User: The target is a pentapeptide repeat-containing protein from Ilumatobacter, possibly just one domain of it: MGTDTNVERAAGGDEQDPSTAEPDVRNLSKADLYELDLSGADLSGANLSVARLDGCDLSGALLTQADLSGAILAGANLTGADLSGANLNWADLARANLTDANLSDANMEMTITIGTRFNNTTMPDGSTR
The starting minibinder has 63 residues: MSRRMRRDIERIIRDLKQIAEDMDDIVSEFEGDLSDEVIDGFAATTYAIVQLVKMLEDEIANS

In silico complex, binder last:
Amino acid sequence: MGTDTNVERAAGGDEQDPSTAEPDVRNLSKADLYELDLSGADLSGANLSVARLDGCDLSGALLTQADLSGAILAGANLTGADLSGANLNWADLARANLTDANLSDANMEMTITIGTRFNNTTMPDGSTR
Amino acid sequence: MSRRMRRDIERIIRDLKQIAEDMDDIVSEFEGDLSDEVIDGFAATTYAIVQLVKMLEDEIANS
């Protein structure tokens, strides 16, 4: 089925897509999204602070300017994800795979990167690791 | 919170941040030489340290 439906937790489920191109801030703060397949999902600008995303497939996801502060992303697949401008302050990326990901301008203060795979990854300062 | 207690907590916060950075440096330098079990131990410990720092910063902010 469609991968985008995995991010909908609103009680209404009422869906009409009221906006077309502009990602609205969605409040998924503290959401439990453990091990979901969110590959290719458009989560740009979403509030994912303190969300549980450990083990998620976020490959190719759009997370530009998302608030991931304090989020648990341990072991997540972020290959090819666009995290440019995202707030990852206090996030846990232990063992996450950031191969081909874009972190330009991301905030990574106090971010846990123990065992995180950086391969062809654009780092916050624009350099490639 | 007393001024003395606040200063002690602030010192602990600085020390914990330094330890977390040092552990990240060790794993980064020796990644290929460390077993998965050891890396997981560093990850779990760093997580606990970061959580304590956040709680202590909240405690200072609420005082």
How does it sit?

Reply: Two binder helices lie against target loops. From helix 1, Lys17 touches target Met110, Asp24 hydrogen-bonds to Thr113, and Val27 meets Ile114. On helix 2, Asp36 and Asp40 form salt bridges with target Arg95. Ala43, Thr46, Tyr47 and Val50 cover target Ile112 and Ile114 between them, while Val50, Val53, Lys54 and Glu57 gather around target Trp90.

All structures and binding effects here, however plausible, are computed rather than measured. Substitutions are in the binder, and each mutant is built on and compared with the reference, the best design so far.

User: What does Leu52Met do to binding?

Reply: Nothing, by prediction. Neither leucine nor methionine keeps steady contact with the target from this helix 2 position, so the starting design remains the reference.

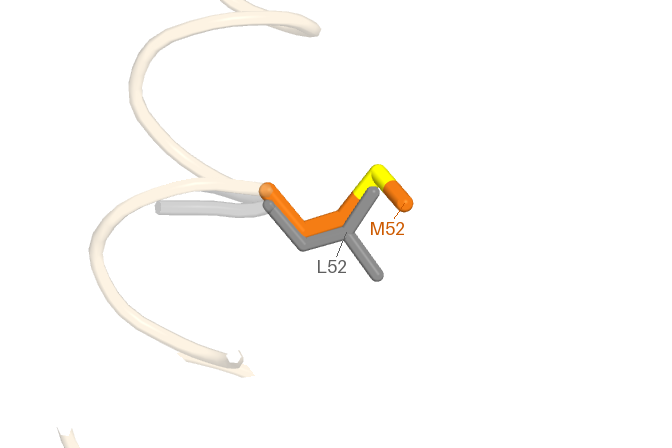
Leu52Met, with the old side chain gray and the new one orange; target residues, blue in these close-ups, are too distant to appear. The close-ups each come from a single predicted structure, whose polar contacts are dashed; the text goes by what most predictions agree on, which may be fewer bonds.

User: Does the Ala43Tyr mutant bind more tightly than the reference?

Reply: No, predicted binding is essentially unchanged. Alanine touches only target Ile114, whereas tyrosine also reaches Asp92, Ala94 and Ile112 and hydrogen-bonds to Asp92. Binder Asp24 gains a bond to the Thr113 backbone, but binder Asp36 and Ile39 lose their hold on Arg95. Gains and losses may cancel, and the substitution is not kept.

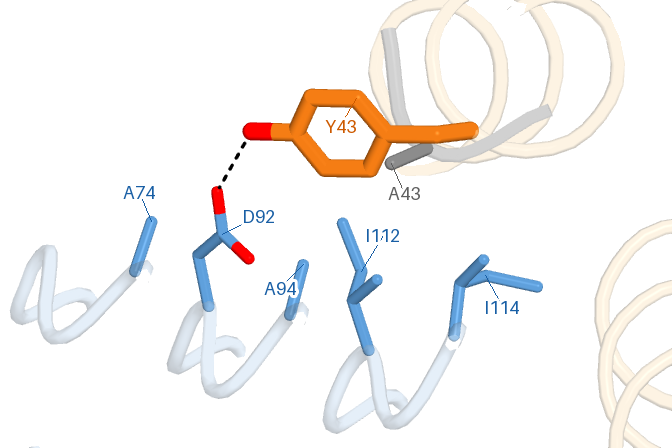
Ala43Tyr beside target Asp92, Ala94, Ile112 and Ile114.

User: Is Phe42Glu/Ala43Val/Glu57Gln bad news for binding?

Reply: Yes, very bad in the prediction, which cannot place the mutant reliably. In the reference, Phe42 grazes target Ile114, Ala43 rests against it, and Glu57 touches Trp90. A charge near that greasy isoleucine could be costly, as could valine's poorer fit to a helix, but the effects cannot be separated.

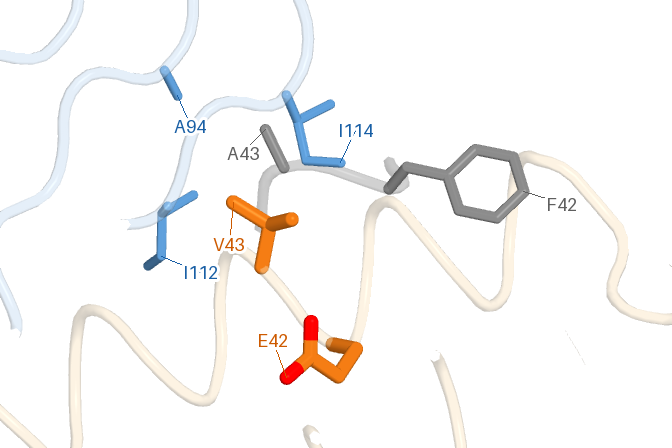
Phe42Glu and Ala43Val near target Ala94, Ile112 and Ile114.

User: Is Met23His/Asp36Glu/Val50Phe a favourable change?

Reply: No, it is predicted to be strongly unfavourable, with no trustworthy binding arrangement. Met23 originally brushes target Ile114, Asp36 pairs with Arg95, and Val50 nestles against Trp90 and Ile112. Phenylalanine may be too bulky there, though either companion substitution could contribute.

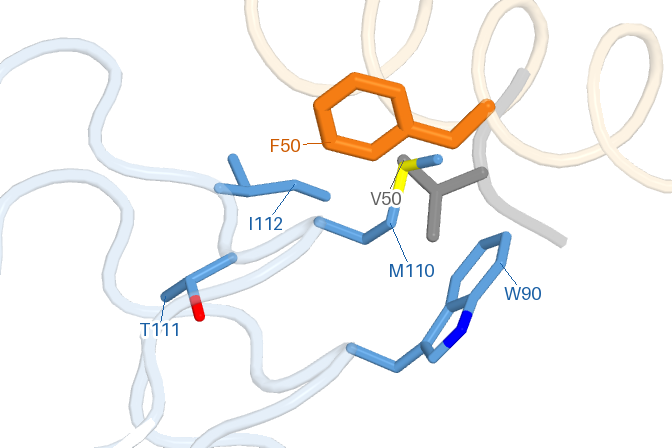
Val50Phe among target Trp90, Met110, Thr111 and Ile112.

User: Verdict on Ala43Leu/Tyr47Phe?

Reply: Highly detrimental, as modelled, and the mutant's position is uncertain. Tyr47, which lies against target Asp92 and Ile112, loses its hydroxyl, while leucine replaces the alanine beside Ile114. Size alone is an unlikely explanation at 43, since tyrosine fits; shape or lost polarity near Asp92 might matter.

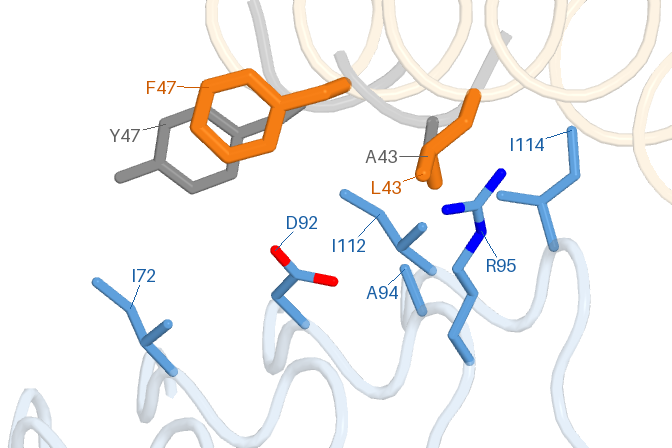
Ala43Leu and Tyr47Phe near target Asp92, Ala94, Ile112 and Ile114.

User: Briefly, what is the consequence of Val50Asn/Val53Ala?

Reply: A steep predicted decline, leaving no dependable model of the complex. Both valines ordinarily touch target Trp90, and Val50 also meets Ile112. Making one polar and shrinking the other probably strips hydrophobic cover from that patch.

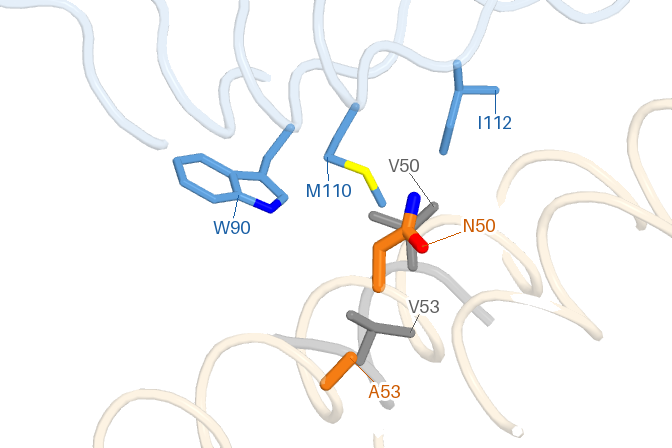
Val50Asn and Val53Ala by target Trp90, Met110 and Ile112.

User: Does Val50Ser alone tighten binding?

Reply: No, computed binding is far weaker, and the binder finds no convincing placement. This isolates position 50: small, polar serine presumably cannot replace valine's nonpolar contact with target Trp90 and Ile112.

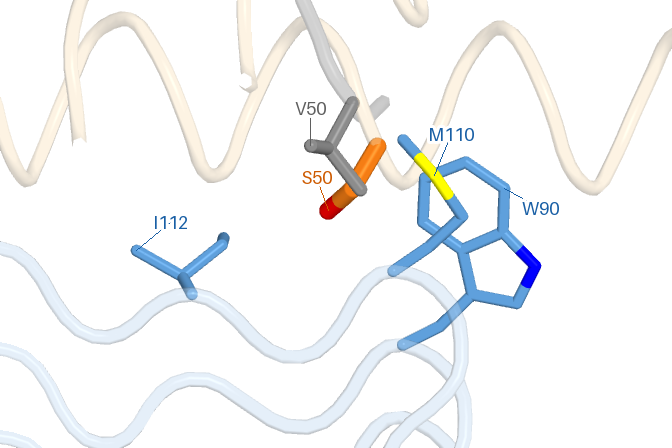
Val50Ser by target Trp90, Met110 and Ile112.

User: Does Lys17Trp spell trouble?

Reply: Yes, serious trouble in the prediction, with the docking left unresolved. Lysine lays its flexible chain against target Met110. Tryptophan removes the charge and adds a rigid ring system, and either could be the problem.

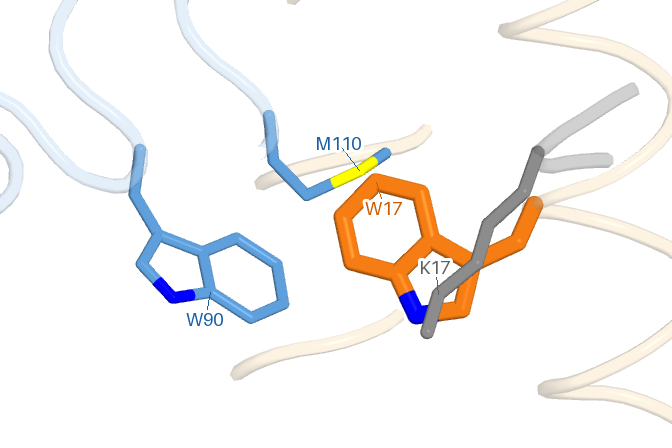
Lys17Trp near target Trp90 and Met110.

User: Would you call Thr46Trp favourable?

Reply: No, the prediction is very unfavourable and offers no reliable complex. Threonine sits against target Ile112 and Ile114, where there is probably too little room for tryptophan.

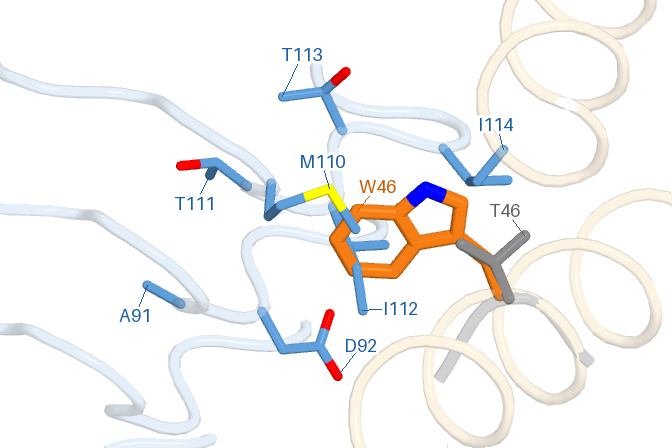
Thr46Trp laid onto the reference's pose, near target Asp92 and Met110 through Ile114.

User: What is the verdict on Tyr47Ser/Val53Thr?

Reply: Detrimental, by prediction. Ser47 hydrogen-bonds to target Asp92 but gives up the ring's packing against Asp92 and Ile112. Thr53 still touches Trp90, which binder Lys17 now reaches too. The new bond apparently fails to repay the lost nonpolar surface, though either substitution may be responsible.

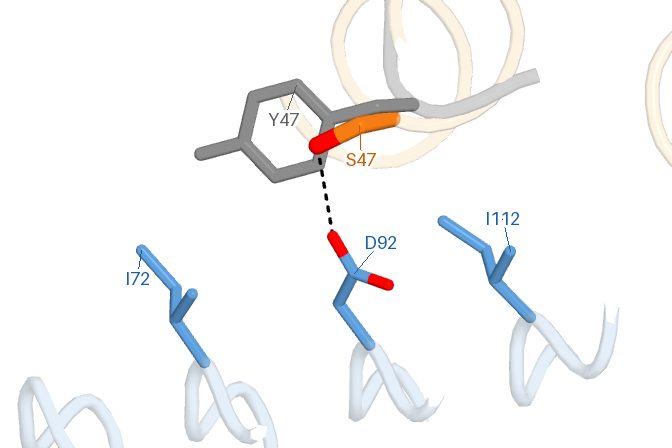
Tyr47Ser near target Ile72, Asp92 and Ile112.

User: Can you sum up the effect of Asp40Asn/Val53Leu?

Reply: A predicted decline, with doubt over where the binder sits. Asparagine lacks the charge behind Asp40's salt bridge to target Arg95, and leucine changes the shape presented to Trp90. Either could weaken the fit.

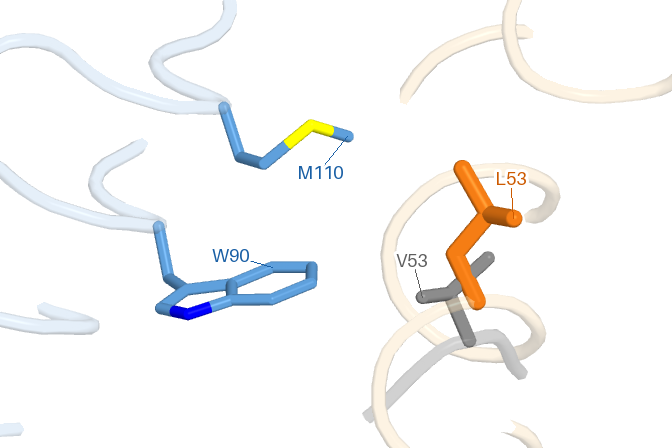
Val53Leu beside target Trp90 and Met110.

User: Does Asp36Glu/Lys54Glu bind more tightly?

Reply: No, it is expected to bind far more weakly, and no arrangement is credible. The acid paired with target Arg95 grows longer, and the lysine against Trp90 reverses its charge. Both mutants containing Asp36Glu fare badly, but neither isolates it.

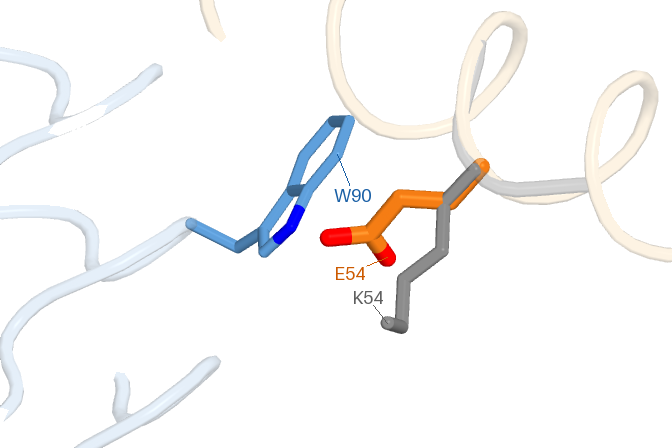
Lys54Glu laid onto the reference's pose, beside target Trp90.

User: Is Glu57Pro bad news?

Reply: Yes, predicted binding falls, and the placement becomes doubtful. Glutamate touches target Trp90 from near the end of helix 2. Proline cannot donate a backbone hydrogen bond and may distort the helix there.

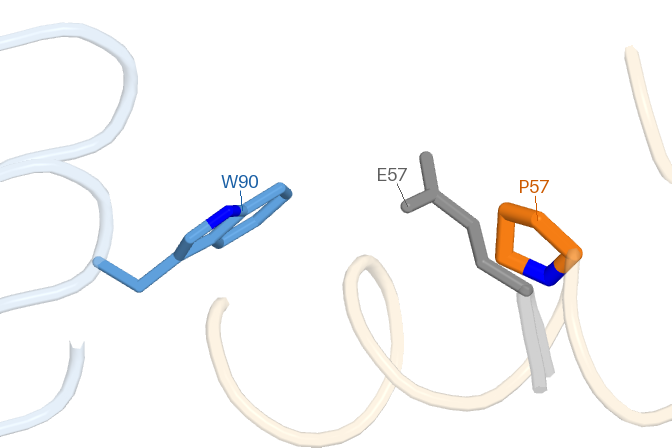
Glu57Pro beside target Trp90.

User: Is Asp24Asn a favourable substitution?

Reply: Yes, strongly favourable in the prediction. Aspartate hydrogen-bonds to target Thr113; asparagine rests against that residue and bonds to the backbone of both Thr111 and Thr113. Its amide can donate hydrogen bonds as well as accept them, which probably suits the exposed loop backbone better than a carboxylate does. This mutant becomes the reference.

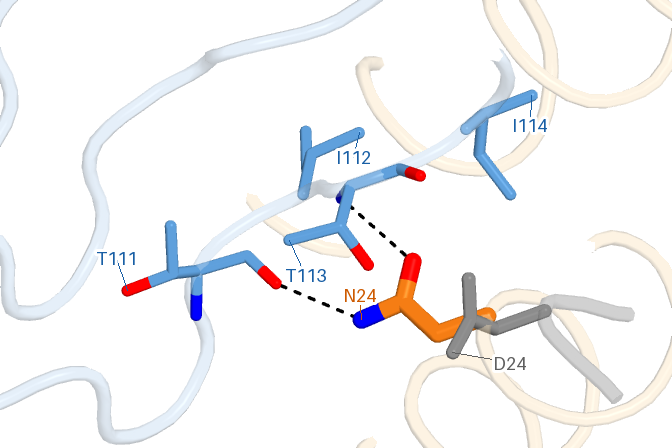
Asp24Asn alongside target Thr111, Ile112, Thr113 and Ile114.

User: Your verdict on Ala20Phe/Ser28Tyr/Thr46Ser?

Reply: Beneficial, as computed. Where Ala20 only skims target Met110, phenylalanine spreads over Met110, Thr111 and Ile112. Tyr28 trades serine's hydrogen bond to Arg129 for packing against Arg129 and Phe118. Ser46 keeps threonine's contact with Ile112, while binder Tyr47 loses touch with Asp92. The added aromatic surface is a plausible cause, but no substitution earns individual credit. All three join Asn24 in the new reference.

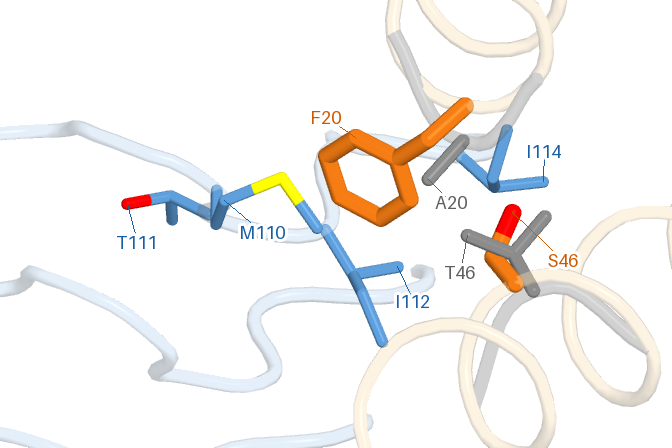
Ala20Phe and Thr46Ser near target Met110, Thr111, Ile112 and Ile114.

User: In short, what does Val50Leu change?

Reply: Essentially nothing in predicted binding. Leucine touches target Trp90 and Ile112 just as valine does. Together with the serine result, this suggests the site needs a hydrophobic side chain and tolerates a slightly larger one. The reference keeps valine.

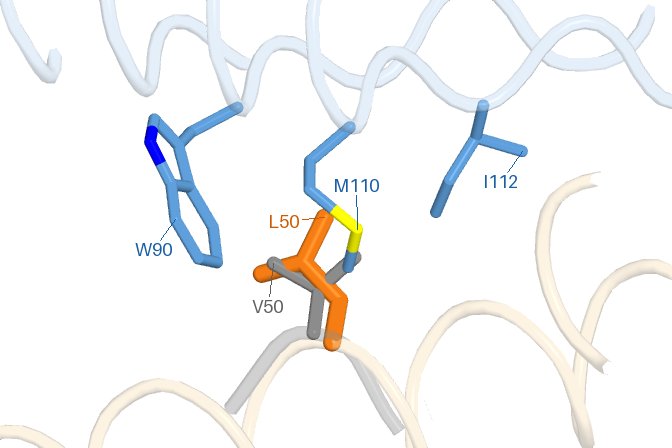
Val50Leu among target Trp90, Met110 and Ile112.

User: Does Lys17Leu/Val53Ile bind more tightly than the reference?

Reply: No, modelled binding is far weaker. Leu17 still meets target Met110 and Ile53 still meets Trp90, so the contacts do not explain the drop. Losing lysine's charge or crowding the tryptophan are only possibilities.

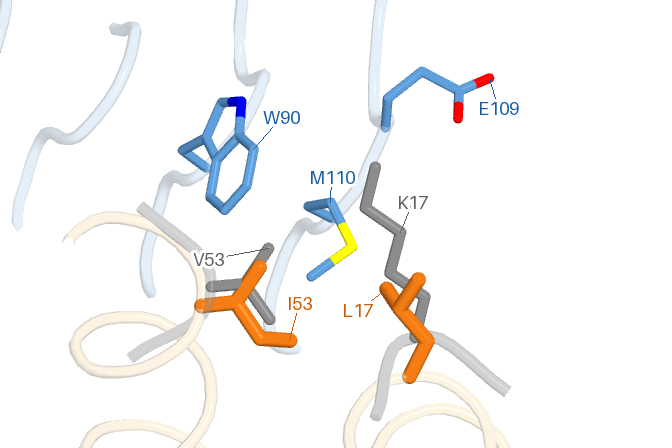
Lys17Leu and Val53Ile near target Trp90, Glu109 and Met110.

User: Is Glu31Gln/Ala43Tyr bad news for the binder?

Reply: No, the prediction is good news. Glu31 has no steady target contact, and glutamine only grazes Gly115 and Thr116. Tyr43 again extends beyond Ile114 to Ala94, Ile112 and Asp92, hydrogen-bonding to the aspartate. Binder Lys17 gains a salt bridge with Glu109, while Asp36's salt bridge and Ile39's contact with Arg95 disappear.

Ala43Tyr alone is neutral in the starting design, so the gain could reflect Gln31, the intervening substitutions, or their combination with tyrosine. Both substitutions enter the reference.

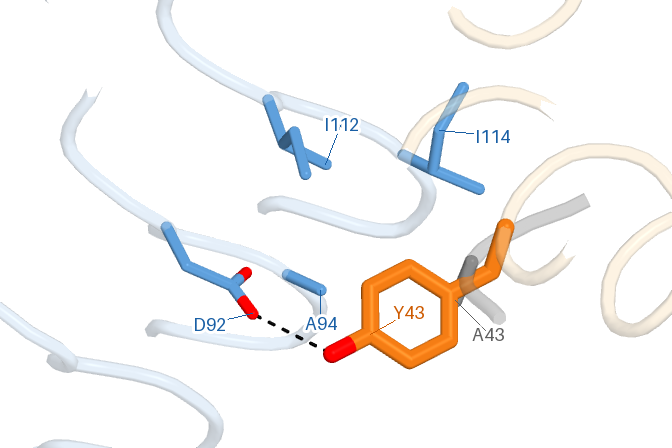
Ala43Tyr against target Asp92, Ala94, Ile112 and Ile114.

User: Is Lys17Ile/Phe20Ser favourable?

Reply: No, unfavourable by prediction. Ile17 retains contact with target Met110 but cannot form the salt bridge to Glu109. Ser20 merely brushes Met110, giving up phenylalanine's coverage of Met110 through Ile112. New contacts from binder Val50 to Met110 and Glu57 to Trp90 apparently do not compensate, and the reference stands.

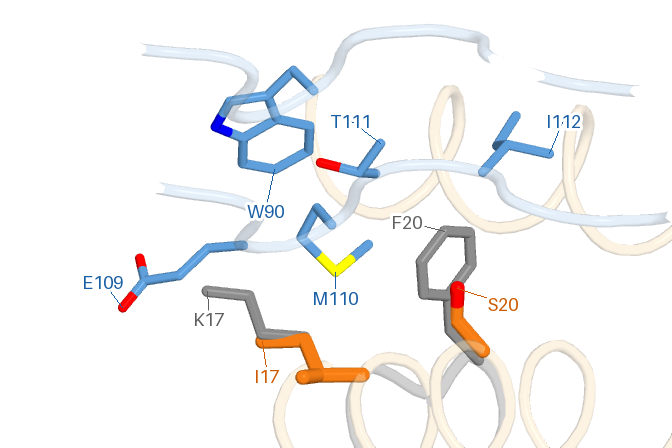
Lys17Ile and Phe20Ser near target Trp90 and Glu109 through Ile112.

User: Which design is best overall?

Reply: The one carrying Ala20Phe/Asp24Asn/Ser28Tyr/Glu31Gln/Ala43Tyr/Thr46Ser, which has a confidently modelled interface and is predicted to bind far better than the start: MSRRMRRDIERIIRDLKQIFEDMNDIVYEFQGDLSDEVIDGFYATSYAIVQLVKMLEDEIANS

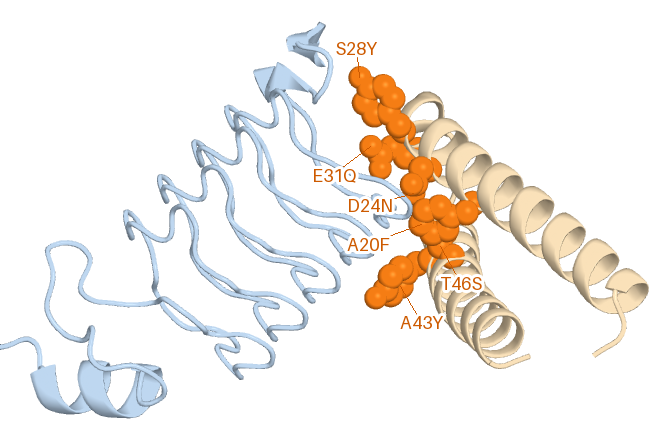
The whole final complex, target pale blue and binder pale orange, with side chains that differ from the start as orange spheres.

User: What does this target want from a binder?

Reply: The predictions favour a binder that both hydrogen-bonds to the target's Met110 to Ile114 loop and covers its greasy side chains. The clearest single gain is a neutral amide at binder 24, reaching the Thr111 and Thr113 backbone. Glu21 also bonds to the Met110 backbone, though it is never varied.

Around that anchor, the best design places aromatics at 20 over target Met110 to Ile112, at 28 against Phe118 and Arg129, and at 43 beside Asp92, although their gains appear only in combinations. Val27 and Phe42 cover Ile114. The predictions also favour a small residue at 46, valine or leucine at 50, and retaining Val53 and Lys54 against Trp90. Lys17 and Asp40 supply opposite charges to target Glu109 and Arg95.

They argue against tryptophan at 17 or 46, a small polar residue at 50, and proline at 57. Every mutant replacing Lys17, Tyr47 or Val53 also has weaker predicted binding, but most carry other substitutions, so keeping those residues is prudent rather than proven necessary.